Client: The target is a putative endosome sorting protein (SNF7 homologue) from Theileria: MVFGFGKNKKSPVKDVSKAKKTEIDLALANSENTLNYLTKKQEILENKINECVNLALECSKRNDKANALSHLRRKKLLTNELNKLRSTLIALETQSIALEGAQMQHMAISALSDSLHAQKYLQSSIDSNKFDDLLDELEESKEIQQEILDTMTSNLSSNLEVTNPSYIIHSLFPSLRMN

The starting minibinder is: SRDERARDEQLESLLRQDVQTFERIEEMAEEEIKKSGGGGESRRRLEEAKEAVAAQMNKRRNLVRRFQERMSS

Consultant: All structures and effects here come from computation, not from experiment.

Client: What does mutating the binder's aspartate 8 to tyrosine do?

Consultant: It is predicted to be advantageous. Asp8, in the first helix, has no steady partner, whereas Tyr8 rests against target Ile90, plausibly covering a hydrophobic surface. The pose also shifts, bringing this helix against target Gln145, Ile148 and Thr151, so the ring may be only part of the explanation. This design becomes the incumbent.

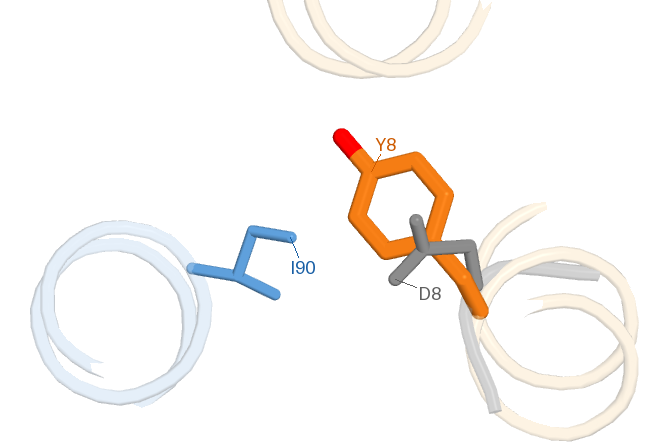
Aspartate 8 to tyrosine near target Ile90, with the old binder laid onto the new pose, the old side chain gray, the new one orange and target residues blue. These views use one predicted model apiece and draw its polar contacts as dashes; a bond that most other predictions lack is treated as absent in the text.

Client: And leucine 14 to isoleucine with lysine 35 to glutamate?

Consultant: Predicted affinity falls. Ile14 keeps target Ile144 and Gln145 and adds Ile148, but Glu35 gives up the salt bridge from Lys35 to target Asp127. The charge reversal is a reasonable suspect, though neither mutation is tested alone.

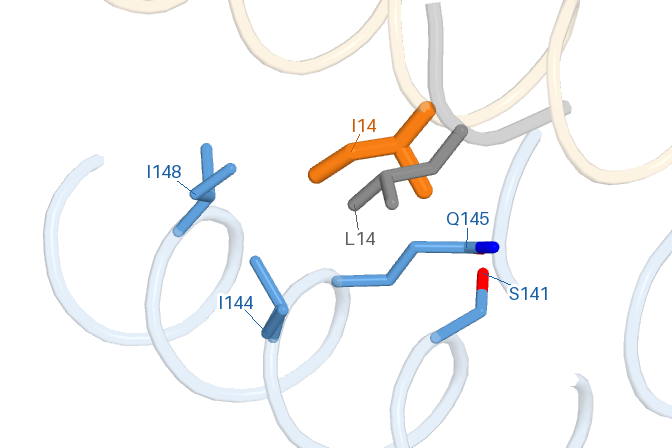
Leucine 14 to isoleucine, with target Ser141, Ile144, Gln145 and Ile148.

Client: What about leucine 11 to glycine?

Consultant: That is predicted to be tolerated, though the incumbent stays. Leu11 lies against target Gln145, while glycine only grazes Thr151 and Met152. New contacts elsewhere, including binder Leu14 with target Ile148, may compensate.

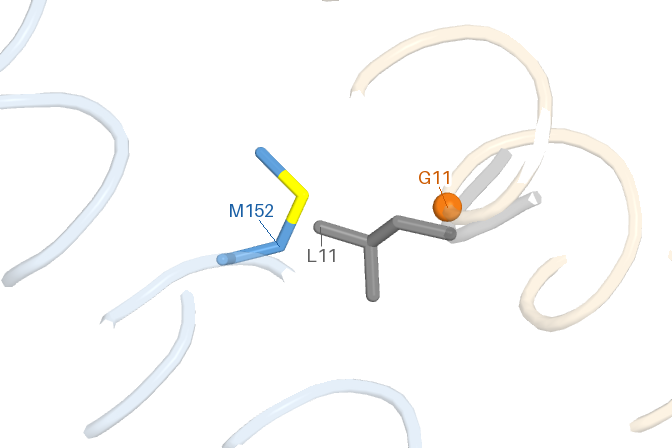
Leucine 11 to glycine near target Met152, with the old binder laid onto the new pose.

Client: Leucine 63 to isoleucine, in the second helix?

Consultant: The design is less likely to bind, by the model. Leu63 sits against target Ile97, and with isoleucine no reliable pose emerges. Branching next to the backbone may suit the helix or this contact poorly, but no new contacts are available to confirm that.

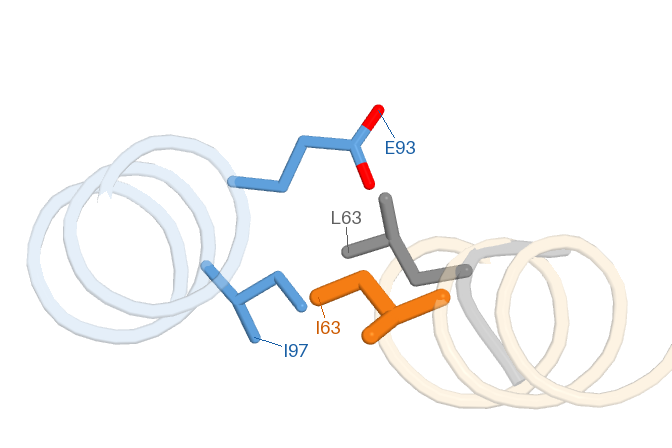
Leucine 63 to isoleucine, with the variant laid onto the earlier pose beside target Glu93 and Ile97.

Client: How does glutamate 32 to glutamine fare?

Consultant: Predicted affinity is essentially unchanged. Glutamine keeps the hydrogen bond to target Ser115, adds one to Gln119 and removes a negative charge near Asp127. That looks helpful, yet is not enough to displace the incumbent.

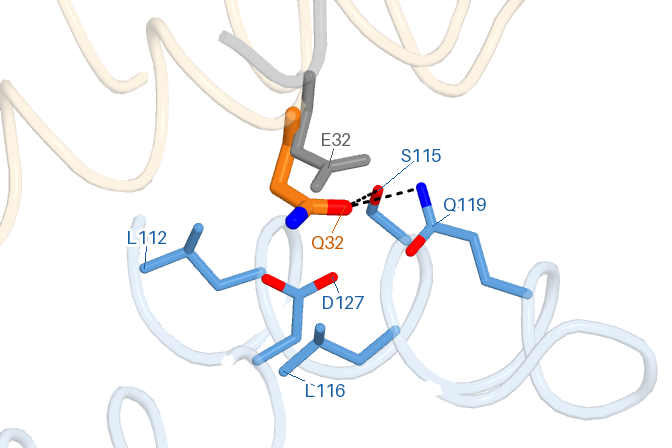
Glutamate 32 to glutamine, with target Leu112, Ser115, Leu116, Gln119 and Asp127.

Client: Suppose glutamate 32 to glutamine comes with arginine 60 to tyrosine.

Consultant: Predicted affinity rises. Gln32 bonds to target Ser115 and touches Leu112 and Leu116. In the second helix, Arg60 only brushes target Ile97, whereas Tyr60 packs against it. Since Gln32 alone makes little difference, the ring on this hydrophobic residue probably supplies the gain. Both mutations enter the incumbent.

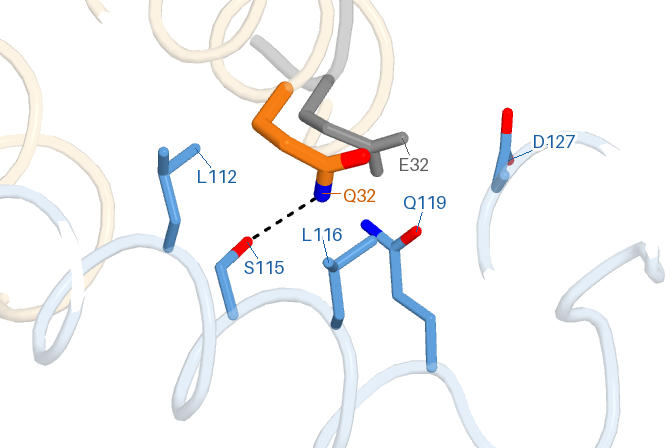
Glutamate 32 to glutamine, with target Leu112, Ser115, Leu116, Gln119 and Asp127.

Client: Next, alanine 29 to serine with glutamine 56 to arginine?

Consultant: The pair is predicted to be severely damaging, and no dependable pose remains. In the incumbent, Ala29 skims target Leu112, while Gln56 hydrogen-bonds to the backbone of target Ile97 and lies against Glu100, Gly101 and Met104. Arginine may not fit that close site, but serine could also contribute.

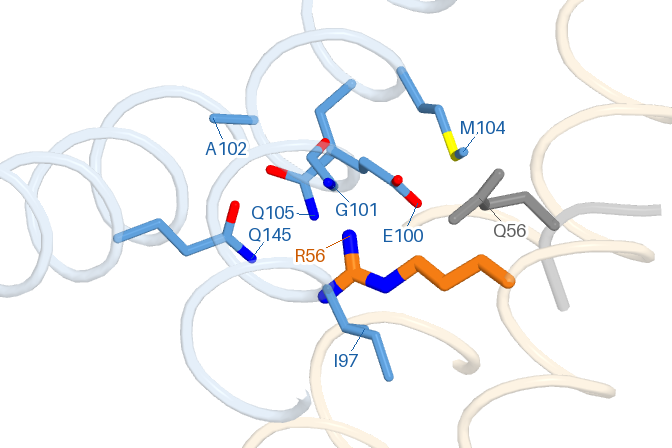
Glutamine 56 to arginine, with target residues including Ile97, Glu100, Gly101 and Met104.

Client: And alanine 29 to leucine?

Consultant: This design is more likely to bind, by the model. Leucine settles against target Leu112, which alanine hardly reaches, so the longer hydrophobic side chain presumably fills spare room. Binder Leu11 also gains target Gln145 and Leu149. Leu29 joins the incumbent.

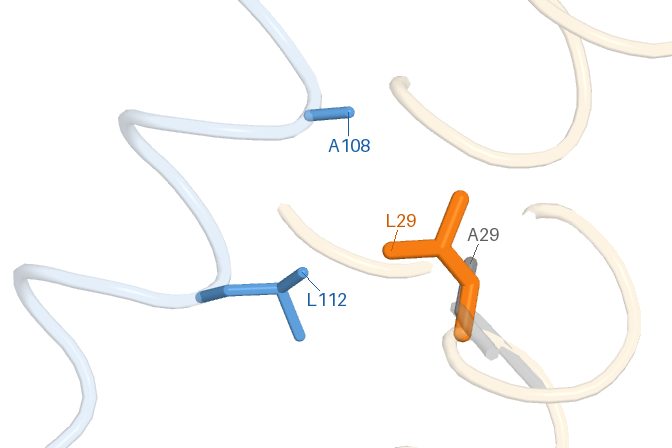
Alanine 29 to leucine, with target Ala108 and Leu112.

Client: What of leucine 14 to glutamine plus glutamine 56 to valine?

Consultant: Predicted affinity falls steeply. Gln14 retains target Ile144 and Gln145 and adds a hydrogen bond to Ser141. Val56 stays near target Gly101 but loses Met104 and the bond to the Ile97 backbone. That lost bond may matter, although this design cannot separate the mutations.

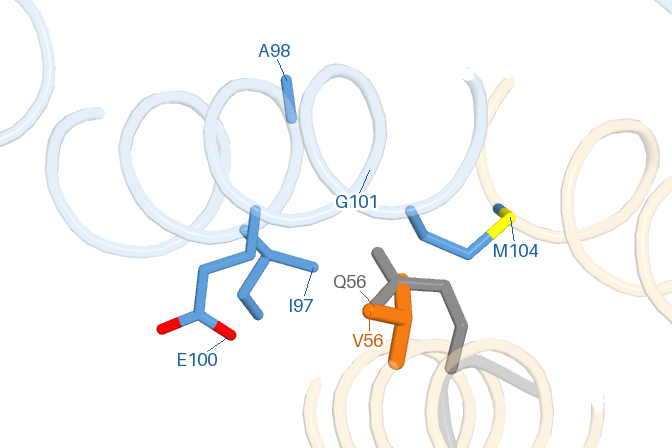
Glutamine 56 to valine, with target Ile97, Ala98, Glu100, Gly101 and Met104.

Client: Glutamine 32 to leucine?

Consultant: It is predicted to be tolerated, without real gain. Leucine keeps target Leu112 and adds Ile126, but binder Leu29 loses its own contact with Leu112, so the packing may simply be redistributed. Gln32 stays.

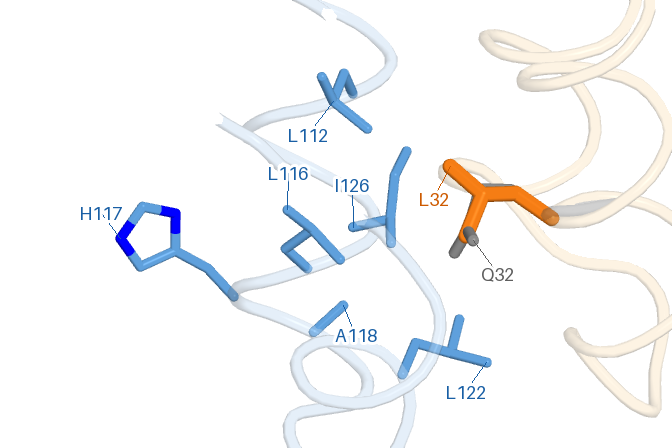
Glutamine 32 to leucine, with target residues including Leu112 and Ile126.

Client: What happens with serine 42 to proline?

Consultant: Predicted affinity hardly moves, and the incumbent stands. Ser42 just grazes target Ser115, while proline meets Ala118. The position is near the start of the second helix, where proline is usually easier to accommodate.

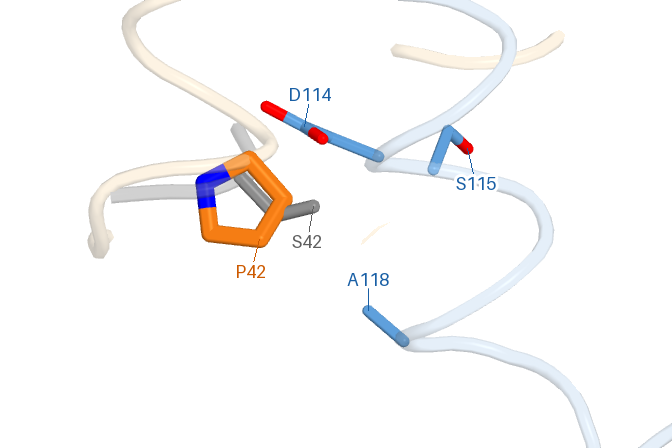
Serine 42 to proline, with target Asp114, Ser115 and Ala118.

Client: And methionine 28 to leucine together with serine 42 to proline?

Consultant: The design is about as likely to bind, by the model, and neither mutation is kept. Leu28 preserves methionine's contacts with target Lys130 and Phe131 and adds Leu134, while Pro42 has no steady partner here. Either hydrophobic side chain seems to serve at 28.

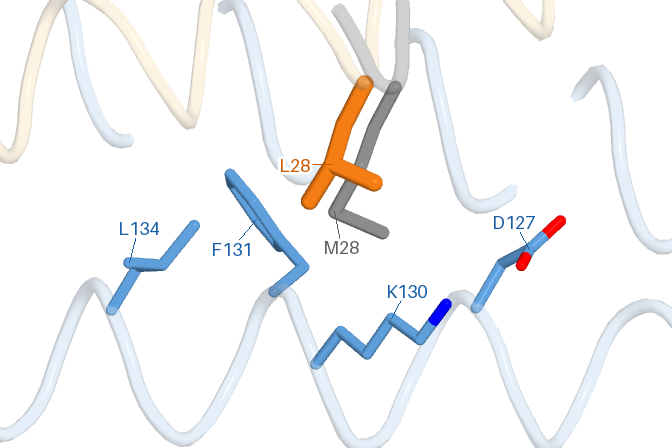
Methionine 28 to leucine, with target Asp127, Lys130, Phe131 and Leu134.

Client: How about arginine 7 to serine with glutamate 48 to alanine?

Consultant: Together they are predicted to be damaging. Arg7 lies against target Ile148, whereas serine touches Met152 instead. Position 48 scarcely reaches target Met107 either way, so suspicion leans toward position 7, without proof from this pair.

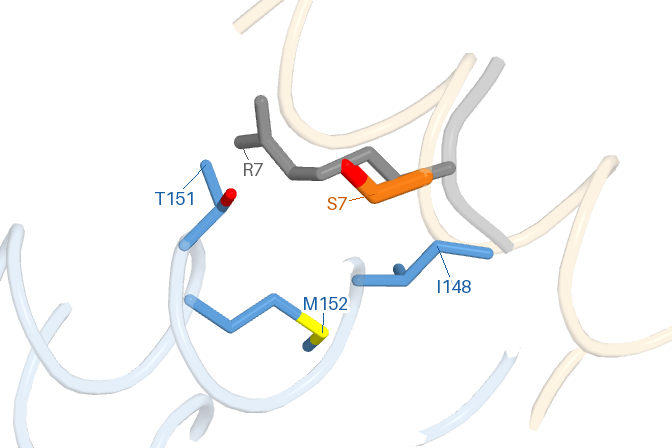
Arginine 7 to serine, with target Ile148, Thr151 and Met152.

Client: Serine 36 to threonine with glutamate 48 to alanine?

Consultant: These are predicted to be tolerated, leaving the incumbent in place. Ser36, in the binder's loop, has no steady partner, and threonine only skims target Ser115 and Gln119. Ala48 remains marginal beside target Met107. Both positions appear peripheral.

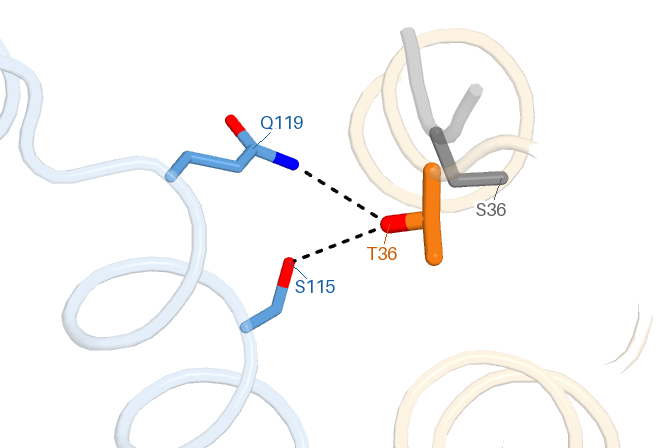
Serine 36 to threonine, with target Ser115 and Gln119.

Client: What does arginine 7 to serine do alone?

Consultant: Predicted affinity falls. Position 7 again trades target Ile148 for Met152, and binder Tyr8 loses target Ile90. This mutation is therefore enough to hurt, probably because serine cannot replace the packing of arginine's long carbon chain.

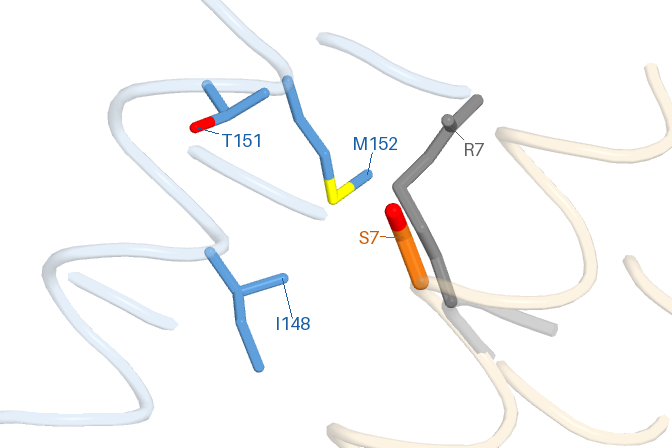
Arginine 7 to serine, with target Ile148, Thr151 and Met152.

Client: And leucine 11 to asparagine?

Consultant: That is predicted to be very damaging. Leu11 now nestles among target Gln145, Ile148, Leu149 and Met152. Asparagine holds none of them steadily, and the pose shifts. Glycine is tolerated in an earlier design where Leu11 is less engaged, so the cost may reflect this fuller packing, or a polar amide facing a largely hydrophobic patch.

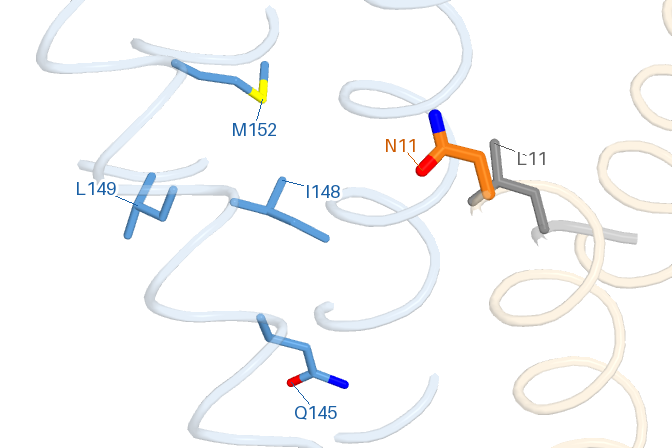
Leucine 11 to asparagine, with target Gln145, Ile148, Leu149 and Met152.

Client: Glutamine 56 to valine by itself?

Consultant: The design is far less likely to bind, by the model. Valine still touches target Gly101 and Met104, but its side chain cannot hydrogen-bond to the Ile97 backbone. With the arginine-containing design also faring badly, the site seems to need glutamine's particular reach and amide.

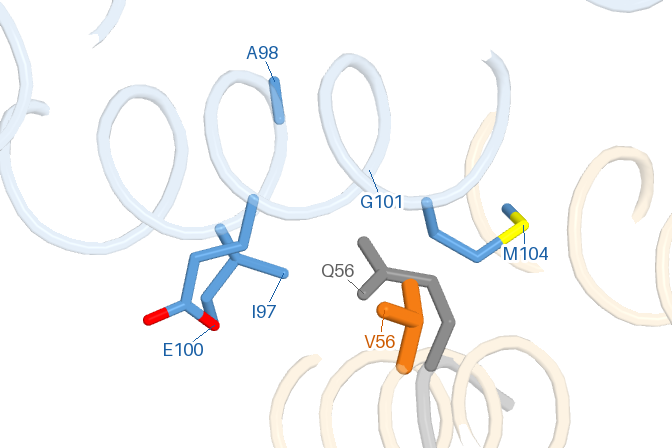
Glutamine 56 to valine, with target Ile97, Ala98, Glu100, Gly101 and Met104.

Client: What about tyrosine 60 to glutamine?

Consultant: Predicted affinity falls. Both side chains touch target Ile97, so the contacts at this position do not explain the difference. A broad ring may cover isoleucine better than either glutamine or arginine does. Tyr60 stays.

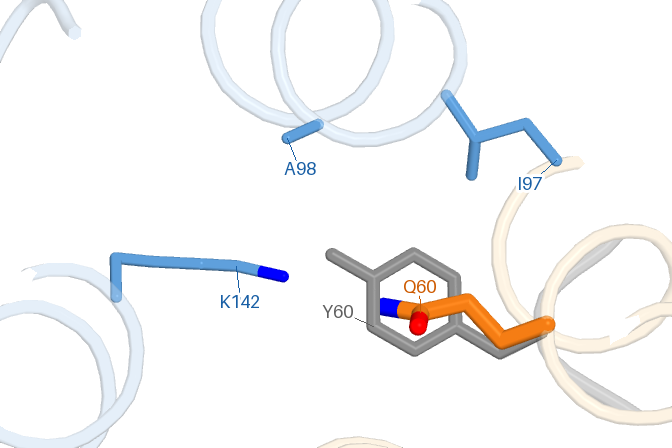
Tyrosine 60 to glutamine, with target Ile97, Ala98 and Lys142.

Client: Which design comes out best overall?

Consultant: The incumbent carrying aspartate 8 to tyrosine, alanine 29 to leucine, glutamate 32 to glutamine and arginine 60 to tyrosine. Its predicted affinity is far above the starting design's, and its interface is modelled with confidence.

Its sequence is: SRDERARYEQLESLLRQDVQTFERIEEMLEEQIKKSGGGGESRRRLEEAKEAVAAQMNKYRNLVRRFQERMSS

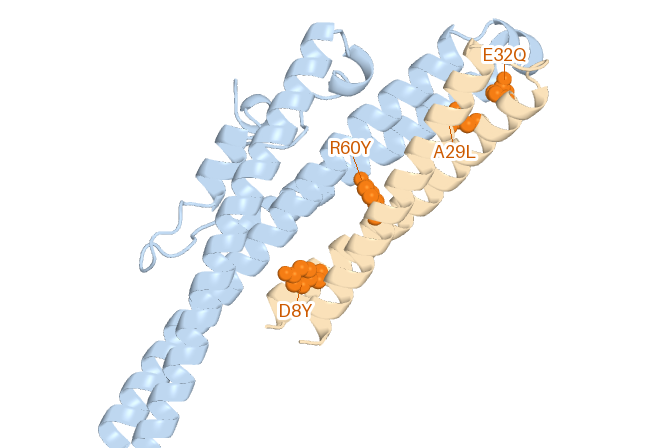
The final complex, with the target pale blue, the binder pale orange and side chains that differ from the start as orange spheres.

Client: So what does this target want from a binder?

Consultant: The predictions favor two helices covering its hydrophobic surfaces. On the binder's first helix, that means a long side chain at 7 and leucine at 11 around target Ile148, tyrosine at 8 by target Ile90, methionine or leucine at 28 by target Phe131, and leucine at 29 against target Leu112. On the second, they favor Gln56 bonding to the backbone of target Ile97, with Tyr60 and Leu63 against that same residue.

Binder positions 32, 36, 42 and 48 look more forgiving. The predictions argue against serine at 7, asparagine at 11, valine at 56, glutamine at 60 and isoleucine at 63. Arginine at 56 and a negative charge at 35 are also suspect, though each appears only alongside another mutation.